Designing a nanobody against an alpha fucosidase A-like domain protein

The target is an alpha fucosidase A-like C-terminal domain-containing protein from Microbacteriaceae, and the sequence used here may be just one domain of it. The binding site spans strands, loops and a little helix, mixing small hydrophobic side chains and exposed backbone with several acidic residues and an arginine.

Target sequence: MLLGSDDETLTVLPALPSVWARGAVTGLRARGGLVVDRLEWSPGRASLTVRRVPGAEWLVPADGTRLRTPRDAVPRVDGREVSGGLAIGTEPVRVDVEWRD

The binder is a nanobody, a single antibody domain of 126 residues whose three binding loops are called CDR1, CDR2 and CDR3.

Starting design: QVQLVESGGGLVQAGGSLRLSCAASGRTFSSFGMGWFRQAQGKEREFVATIYWSGGRTYYTNSVKGRFTISRDDATNTVYLQMNSLKPEDTAIYYCAAATAIPLDEYDDASWYNYWGQGTQVTVSS

Folding the sequences together gives this model.
């Protein structure tokens, strides 16, 4: 499983098999009208672009979207750490995660 | 690209009211969370108010709560700041700002806002 989701949470690489040390996928869909246009990963890192589909702006959760990551690493959005909920609009947002293997 | 243009600033006596407008062009207004910031002469820019997507959640700095109201009209791509019971300390250049994403506990951090207007002067005389 490369991406998990519910209405308030987006989980990055929850069950990555060890034989898939690096890779990329496009066009992943998540709950609440979220789309991950691209998810890339390599040992100890992942990068994704996420947006809300146009017309789904009213689905922004009251507490934003929580990003859950490998080893509970703190994600960076546009180079800045985000530890709480993130309100995501329809413009693409870049998320980067780094962790130790 | 989005361009933001503020209007409605001016000189007003203390206790008076003023409504600022910010028109967005270039992209659909509904794509952004919108905010107002202000900067008094010789001071750092400070957060005033923000309104999230879908005309939902609003947040205000403590000094303006109960006096200022932020609102948005998606049909006209416009965000407003209604300022009532104005005080001399409200004197500042007011800036409209737009964000593609906002952490819920950092809505008052200007660095999350991607696009900025040129500002409109508000002067409150005693």
């Amino acid at each position: 499983m490369l991406l998990g989701s519910d209405d308030e949470t987006l989980t990055v690489l929850p069950a990555l098999p060890s034989v898939w040390a690096r890779g990329a996928v496009t066009g992943l869909r998540a709950r609440g009208g979220l789309v991950v246009d691209r998810l890339e990963w390599s040992p100890g890192r992942a990068s994704l672009t996420v947006r809300r589909v146009p017309g789904a702006e009213w689905l922004v959760p009251a507490d934003g979207t929580r990003l859950r990551t490998p080893r509970d690493a703190v994600p960076r959005v546009d180079g800045r750490e985000v530890s709480g909920g993130l309100a995501i609009g329809t413009e693409p947002v870049r998320v980067d995660v780094e962790w130790r293997d | 690209q989005v361009q933001l243009v503020e209007s409605g600033g001016g000189l007003v006596q203390a206790g008076g009211s003023l409504r600022l407008s910010c028109a967005a062009s270039g992209r659909t207004f509904s794509s952004f969370g919108m905010g107002w910031f202000r900067q008094a002469q010789g001071k750092e820019r400070e957060f005033v108010a923000t309104i999230y997507w879908s005309g939902g959640r609003t947040y205000y700095t403590n000094s303006v709560k109960g006096r200022f109201t932020i609102s948005r009209d998606d049909a006209t791509n416009t965000v407003y700041l209604q300022m009532n019971s104005l005080k001399p300390e409200d004197t500042a250049i007011y800036y409209c700002a737009a964000a593609t994403a906002i952490p819920l506990d950092e809505y008052d951090d200007a660095s999350w806002y991607n696009y900025w207007g040129q500002g409109t002067q508000v002067t409150v005389s005693s």

Numbering runs sequentially along each chain, without an antibody scheme. All structures and outcomes here are computed rather than measured, so read every effect on binding as a prediction.

In the starting model, CDR1 meets target E57, T90 and E91, while CDR2 lies against target E57, A62, A87 and G89. CDR3 pairs its backbone with that of target G85, A87 and G89, then gathers around target R80. Each variant makes one or more replacements in the working design, meaning the best nanobody so far.

Would T100R be a gain or a loss for binding? Result: a predicted gain. In CDR3, the threonine rests against target E91 and shares a backbone hydrogen bond with target G89. Arginine keeps both, adding a salt bridge to target D78 and a hydrogen bond to the backbone of target P92. A long, positive side chain plausibly suits this acidic corner. T100R joins the working design.

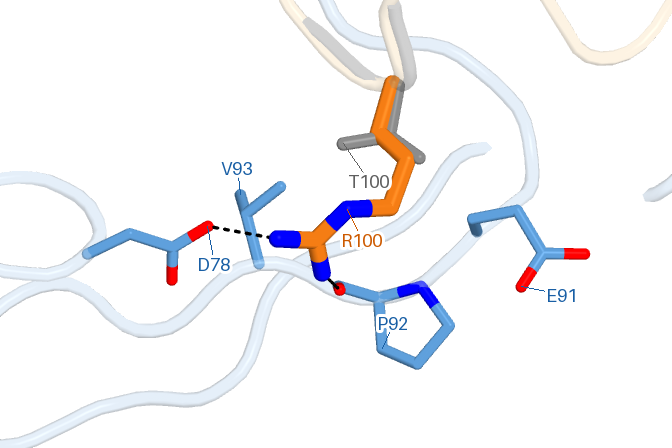
T100R beside target D78, E91 and P92, with the old side chain in gray, the new one in orange and target residues in blue. The close-ups each come from a single predicted structure, whose polar contacts are dashed; only those that persist from model to model count as bonds in the text.

Would A101Y with I102Y make a stronger or a weaker candidate? Result: stronger, the prediction says. In CDR3, A101 touches target L86, whereas Y101 lies against target V77, D78 and V93 and hydrogen bonds to D78. Y102 keeps the backbone bond to target A87 and now packs against it too. Binder Y52 gains contact with target A62, though CDR1 loses packing on target E91 and a hydrogen bond to target E57. The rings may cover the surface more fully, but neither can take sole credit. Both are carried forward.

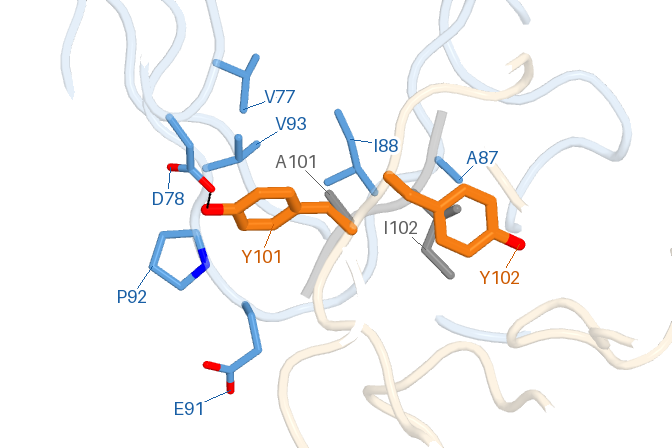
A101Y and I102Y with target V77, D78, A87 and V93.

Is the Y102D version a better binder than the working design? Result: no, it is predicted to be far poorer. The tyrosine sits against target A87, but with aspartate the complex cannot be modeled reliably, so there are no new contacts to read. Trading a ring for a short acid may be costly beside a nonpolar patch. Y102 stays.

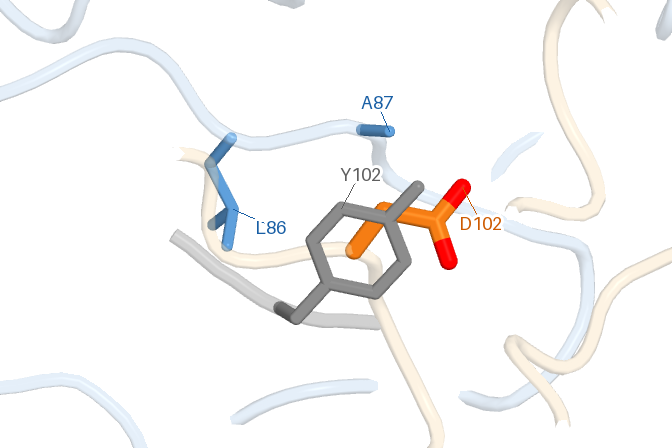
Y102D with target L86 and A87.

Should S54N be avoided? Result: not necessarily; its computed effect is neutral. The CDR2 serine leans on target W58, while asparagine only grazes target E57, W58 and V60. Binder S30 regains its hydrogen bond to target E57, so small changes may cancel out. The working design keeps serine.

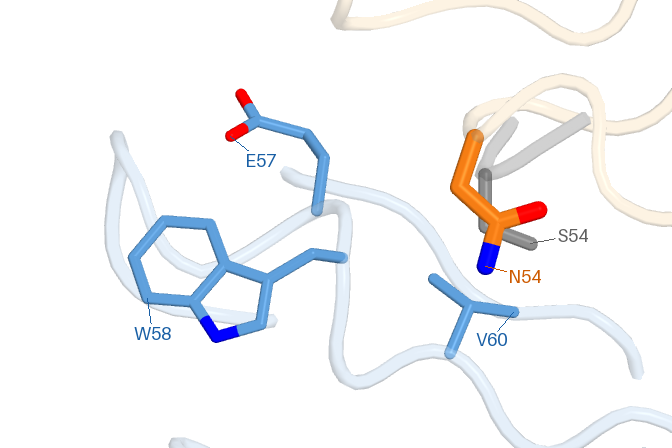
S54N with target E57, W58 and V60.

Would W112Y be a gain or a loss? Result: a predicted loss. This CDR3 tryptophan spans target V77, D78 and R80. Tyrosine contacts only R80, although it adds a hydrogen bond there. Binder R100 gains a salt bridge to target E91, but binder E106 loses its bridge to target R80, and CDR2 sheds some packing. The broader ring probably fits this patch better, and W112 stays.

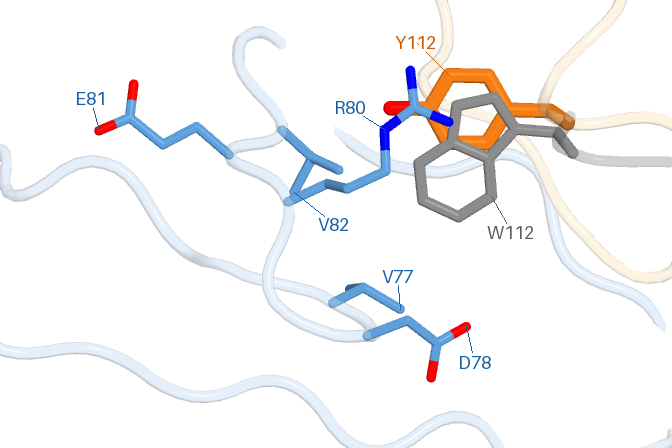
W112Y with target V77, D78 and R80.

Would R100K with W112R be a stronger or a weaker candidate? Result: much weaker, by prediction. In the working design, binder R100 now simply rests on target E91, and binder W112 covers target V77, D78 and R80. The variant yields no trustworthy bound structure. Putting a positive charge where a ring meets target R80 is a plausible problem, though the lysine may contribute. Neither is kept.

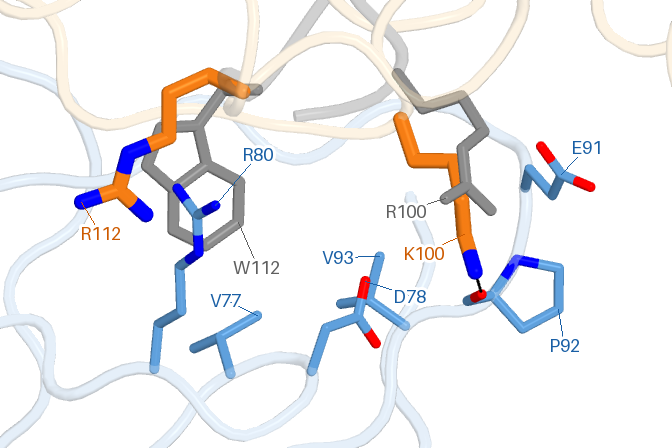
R100K and W112R with target V77, D78, R80 and E91.

Does Y102A with S111D make a better binder than the working design? Result: no, it is expected to be far poorer. Alanine preserves the backbone bond to target A87 but gives up the packing. Further along CDR3, serine hydrogen bonds to target R80, which aspartate hardly reaches despite its complementary charge. Elsewhere, new contacts with target V82, S83 and L86 accompany lost packing on target W58, A62 and E91. Either replacement could be responsible, and both are dropped.

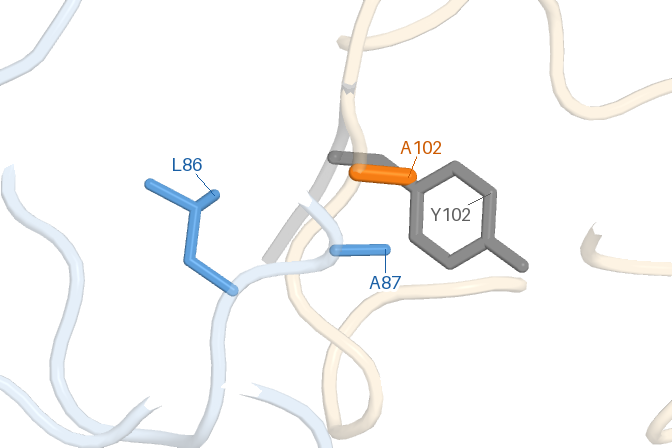
Y102A with target L86 and A87.

Should S30R with Y52V be avoided? Result: yes, predicted binding drops. In CDR1, arginine turns a simple contact with target E57 into a salt bridge. In CDR2, however, Y52 covers target V60, A62 and A87, and valine finds no lasting contact. Losing that coverage may outweigh the new charge pair. The working design is unchanged.

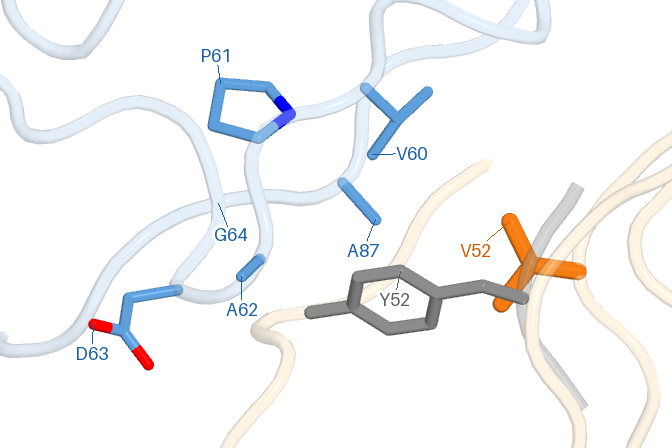
Y52V with target V60, A62 and A87.

Would R27K, Y59M and L104I together be a gain or a loss? Result: a computed gain. In CDR1, lysine keeps the salt bridge to target E91 and adds packing against it. In CDR2, Y59 only brushes target A62, and methionine has no stable partner. In CDR3, isoleucine retains contact with target D63 and G85, including the backbone bond to G85, but leaves target G64. These modest shifts do not clearly explain the gain. All three replacements enter the working design.

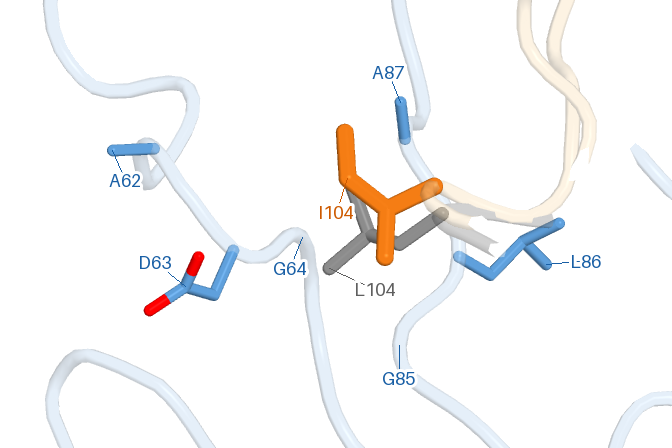
L104I with target D63, G64 and G85.

Would the Y101A variant be a stronger or a weaker candidate? Result: neither; it is predicted to be equivalent. Tyrosine's contacts with target V77, D78 and V93 give way to faint ones with target L86, A87, I88 and V93. Other binder residues may compensate: F32 meets target E91, while Y52 and R100 hydrogen bond to the backbone of target P61 and G89, respectively. Y101 is retained.

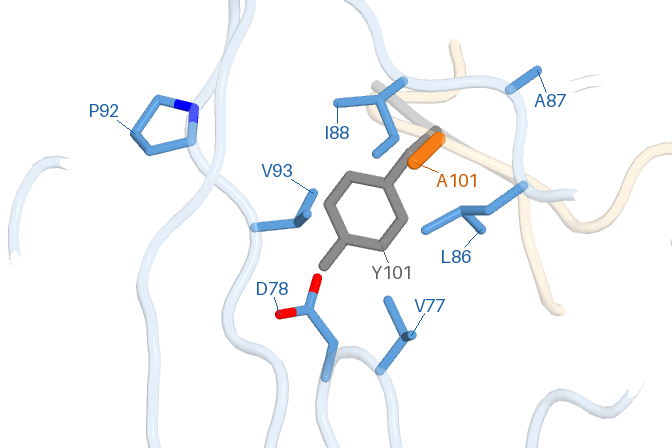
Y101A with target V77, D78, L86 and V93.

Is the version with Y52R and Y102W a better binder than the working design? Result: no, it is modeled as far poorer. Arginine keeps the hydrogen bond to the backbone of target A62 but loses the tyrosine's packing on target V60 and A62. Tryptophan likewise keeps the backbone bond to target A87 without the packing, and binder E106 loses its salt bridge to target R80. Hydrogen bonds alone seem insufficient at these positions. Neither replacement is adopted.

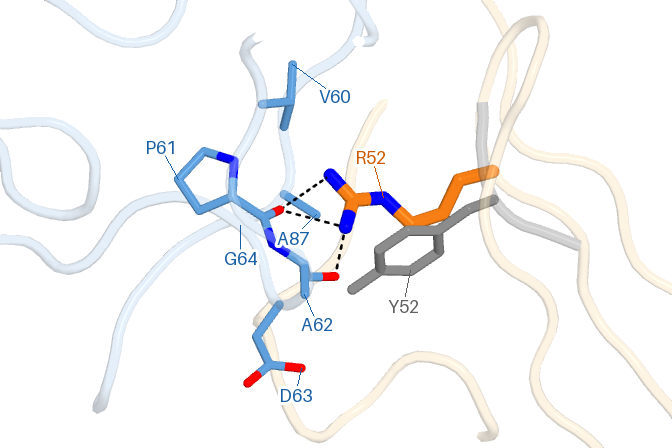
Y52R with target V60, P61 and A62.

Should S54T be avoided? Result: not necessarily; predicted binding is about the same. Threonine touches target W58 as serine does and also reaches target E57, while binder P103 picks up target L86. There appears to be room for the extra methyl group but little reward. Serine remains.

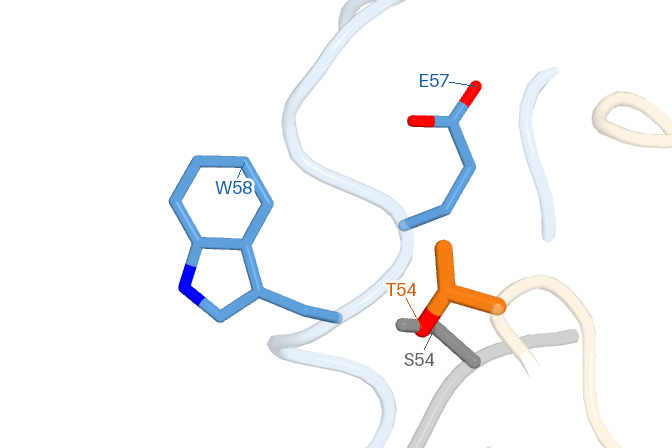
S54T with target E57 and W58.

Would R57K with Y102F be a gain or a loss? Result: a loss, as computed. In CDR2, arginine's packing on target A62 gives way to a lysine salt bridge with target D63. Phenylalanine lacks tyrosine's hydroxyl but makes the same contacts with target A87. Neighboring contacts shift both ways, including loss of the hydrogen bond from binder Y52 to target A62. No clear cause emerges, and the pair is set aside.

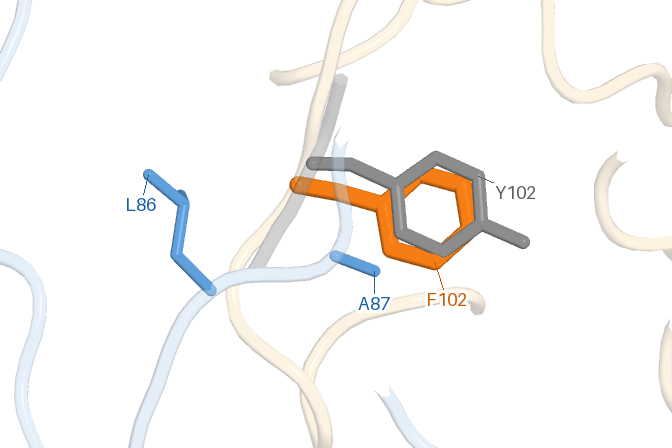
Y102F with target L86 and A87.

Would Y101N make a stronger or a weaker candidate? Result: much weaker, according to the prediction. Asparagine touches target L86 and V93 but loses tyrosine's hold on target V77 and D78, and binder Y52 stops packing on target A62. Since alanine is tolerated here, the missing ring is unlikely to be the whole explanation. More probably, a polar amide sits poorly among hydrophobic side chains without a hydrogen bond partner. Y101 stays.

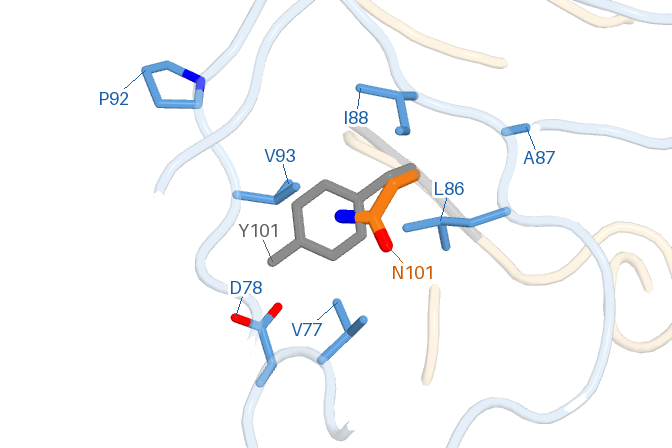
Y101N with target V77, D78, L86 and V93.

Does Y101A with W112Y bind better than the working design? Result: no, it is predicted to bind far worse. Both original rings contact target V77. In the variant, alanine only skims target L86, A87, I88 and V93, and tyrosine rests on target R80 alone, although binder R100 gains a salt bridge to target D78. Y101A by itself is neutral, and W112Y in an earlier working design costs less than this pair, so the rings may back each other up. Both rings remain.

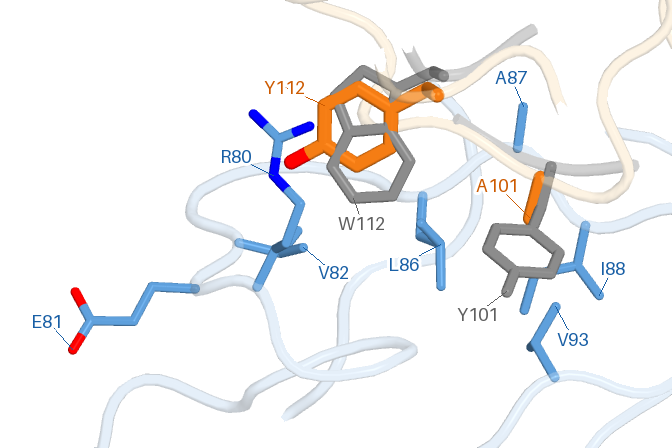
Y101A and W112Y with target R80, V82, L86 and V93.

Should F32K with P103S be avoided? Result: yes, predicted binding drops sharply. F32 in CDR1 makes only glancing contact with target E91, while P103 in CDR3 sits against target V82. The variant has no dependable placement on the target. Proline restricts backbone motion and may hold CDR3 in shape, but the lysine's effect cannot be separated out. Neither goes forward.

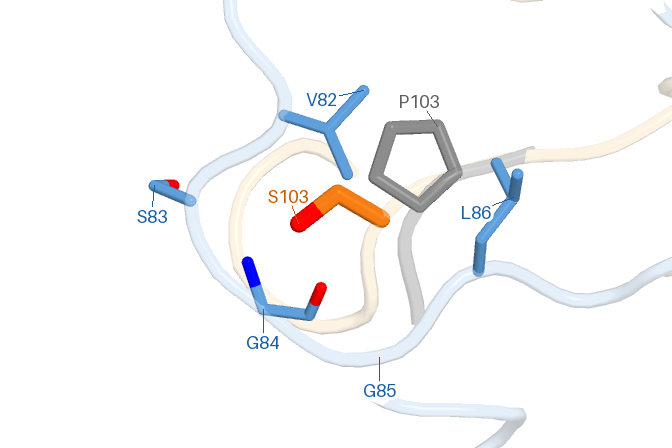
P103S with target V82, G84 and L86.

Would K27R with P103L be a gain or a loss? Result: a large predicted loss. Arginine keeps the salt bridge to target E91 without lysine's packing. Leucine extends beyond proline's contact with target V82 to target G84 and L86. Binder R100 gains bonds too, yet binder E106 loses its bridge to target R80, and binder Y52 and W112 lose packing. Removing proline may disturb the loop despite the added local contact, though this pair does not isolate it. The working design stands.

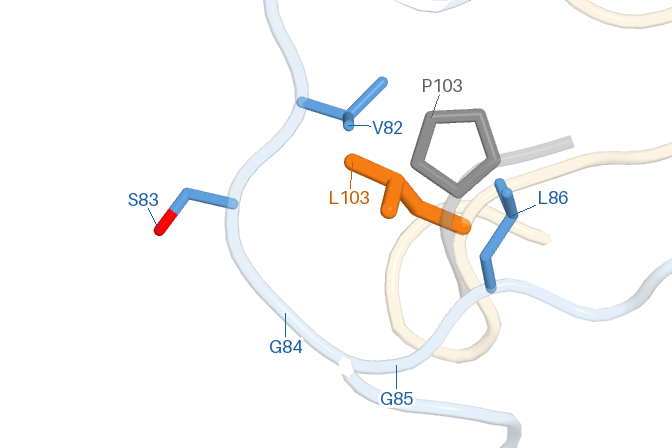
P103L with target V82, G84 and L86.

Would S111E make a stronger or a weaker candidate? Result: stronger, by prediction. Serine's hydrogen bond to target R80 becomes a salt bridge. Binder F32 also settles against target E91, and binder Y52 and S54 gain hydrogen bonds to the backbone of target P61 and E57, respectively. Glutamate is one carbon longer than aspartate, which may explain why it reaches the arginine better, although S111D appears only alongside Y102A. S111E joins the working design.

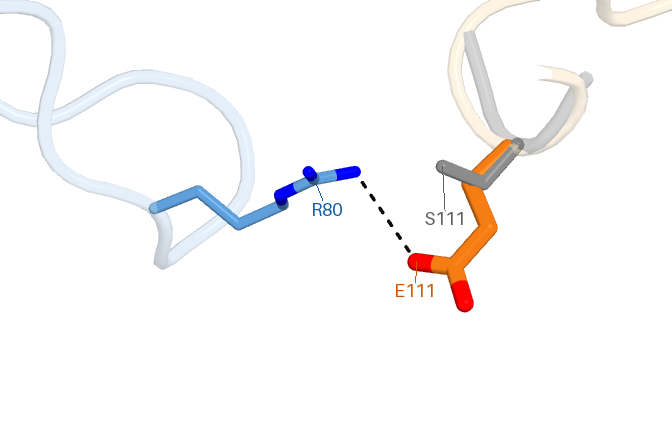
S111E with target R80.

Is the version with Y102W and I104R a better binder than the working design? Result: no, it is expected to be far poorer. Tryptophan keeps the contacts with target A87, and arginine keeps those with target D63 and G85 while adding a salt bridge to D63. These local contacts do not explain the drop. Binder Y52 and S54 lose hydrogen bonds to the target backbone, so the bulkier side chains may displace CDR2. Neither is kept.

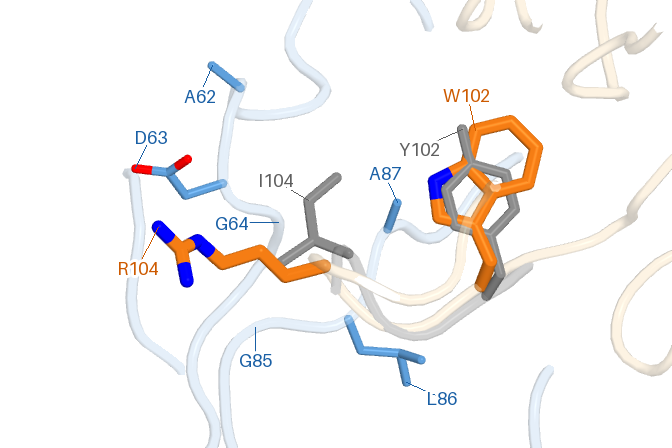
I104R and Y102W with target D63, G85 and A87.

The best design overall carries R27K, Y59M, T100R, A101Y, I102Y, L104I and S111E. It is predicted to bind far better than the starting nanobody, and its interface is modeled with confidence.

Final design: QVQLVESGGGLVQAGGSLRLSCAASGKTFSSFGMGWFRQAQGKEREFVATIYWSGGRTMYTNSVKGRFTISRDDATNTVYLQMNSLKPEDTAIYYCAAARYYPIDEYDDAEWYNYWGQGTQVTVSS

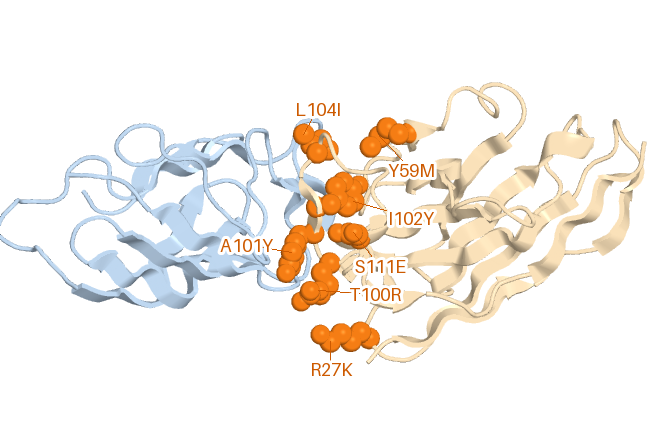
The whole final complex, with the target in pale blue, the binder in pale orange and side chains that differ from the start as orange spheres.

So what does this target want from a binder? The predictions favor a CDR3 that pairs its backbone with target G85 and A87, using tyrosine at binder position 102, proline at 103 and a branched hydrophobic residue at 104. Around target R80, they favor the broad ring of binder W112 and the acidic side chains of binder E106, D109 and E111. Near target E91 the preferred charge reverses, with binder K27 and R100. In CDR2, the rings of Y52 and W53 cover the nonpolar surface around target V60 and A87. The case for binder W53, E106 and D109 rests on modeled contacts alone, as no variant replaces them.

The predictions leave some freedom at binder position 54, where serine, threonine and asparagine are comparable. Position 101 accepts tyrosine or, provided W112 is present, alanine, but disfavors asparagine. They also argue against an acid at 102 and a smaller ring at 112. Every variant that replaces binder Y52, Y102 or P103 fares worse, though mostly with a second replacement alongside. Finally, a new salt bridge is no guarantee: the predictions favor added charge when the existing ring packing and hydrogen bonds to the target backbone stay in place.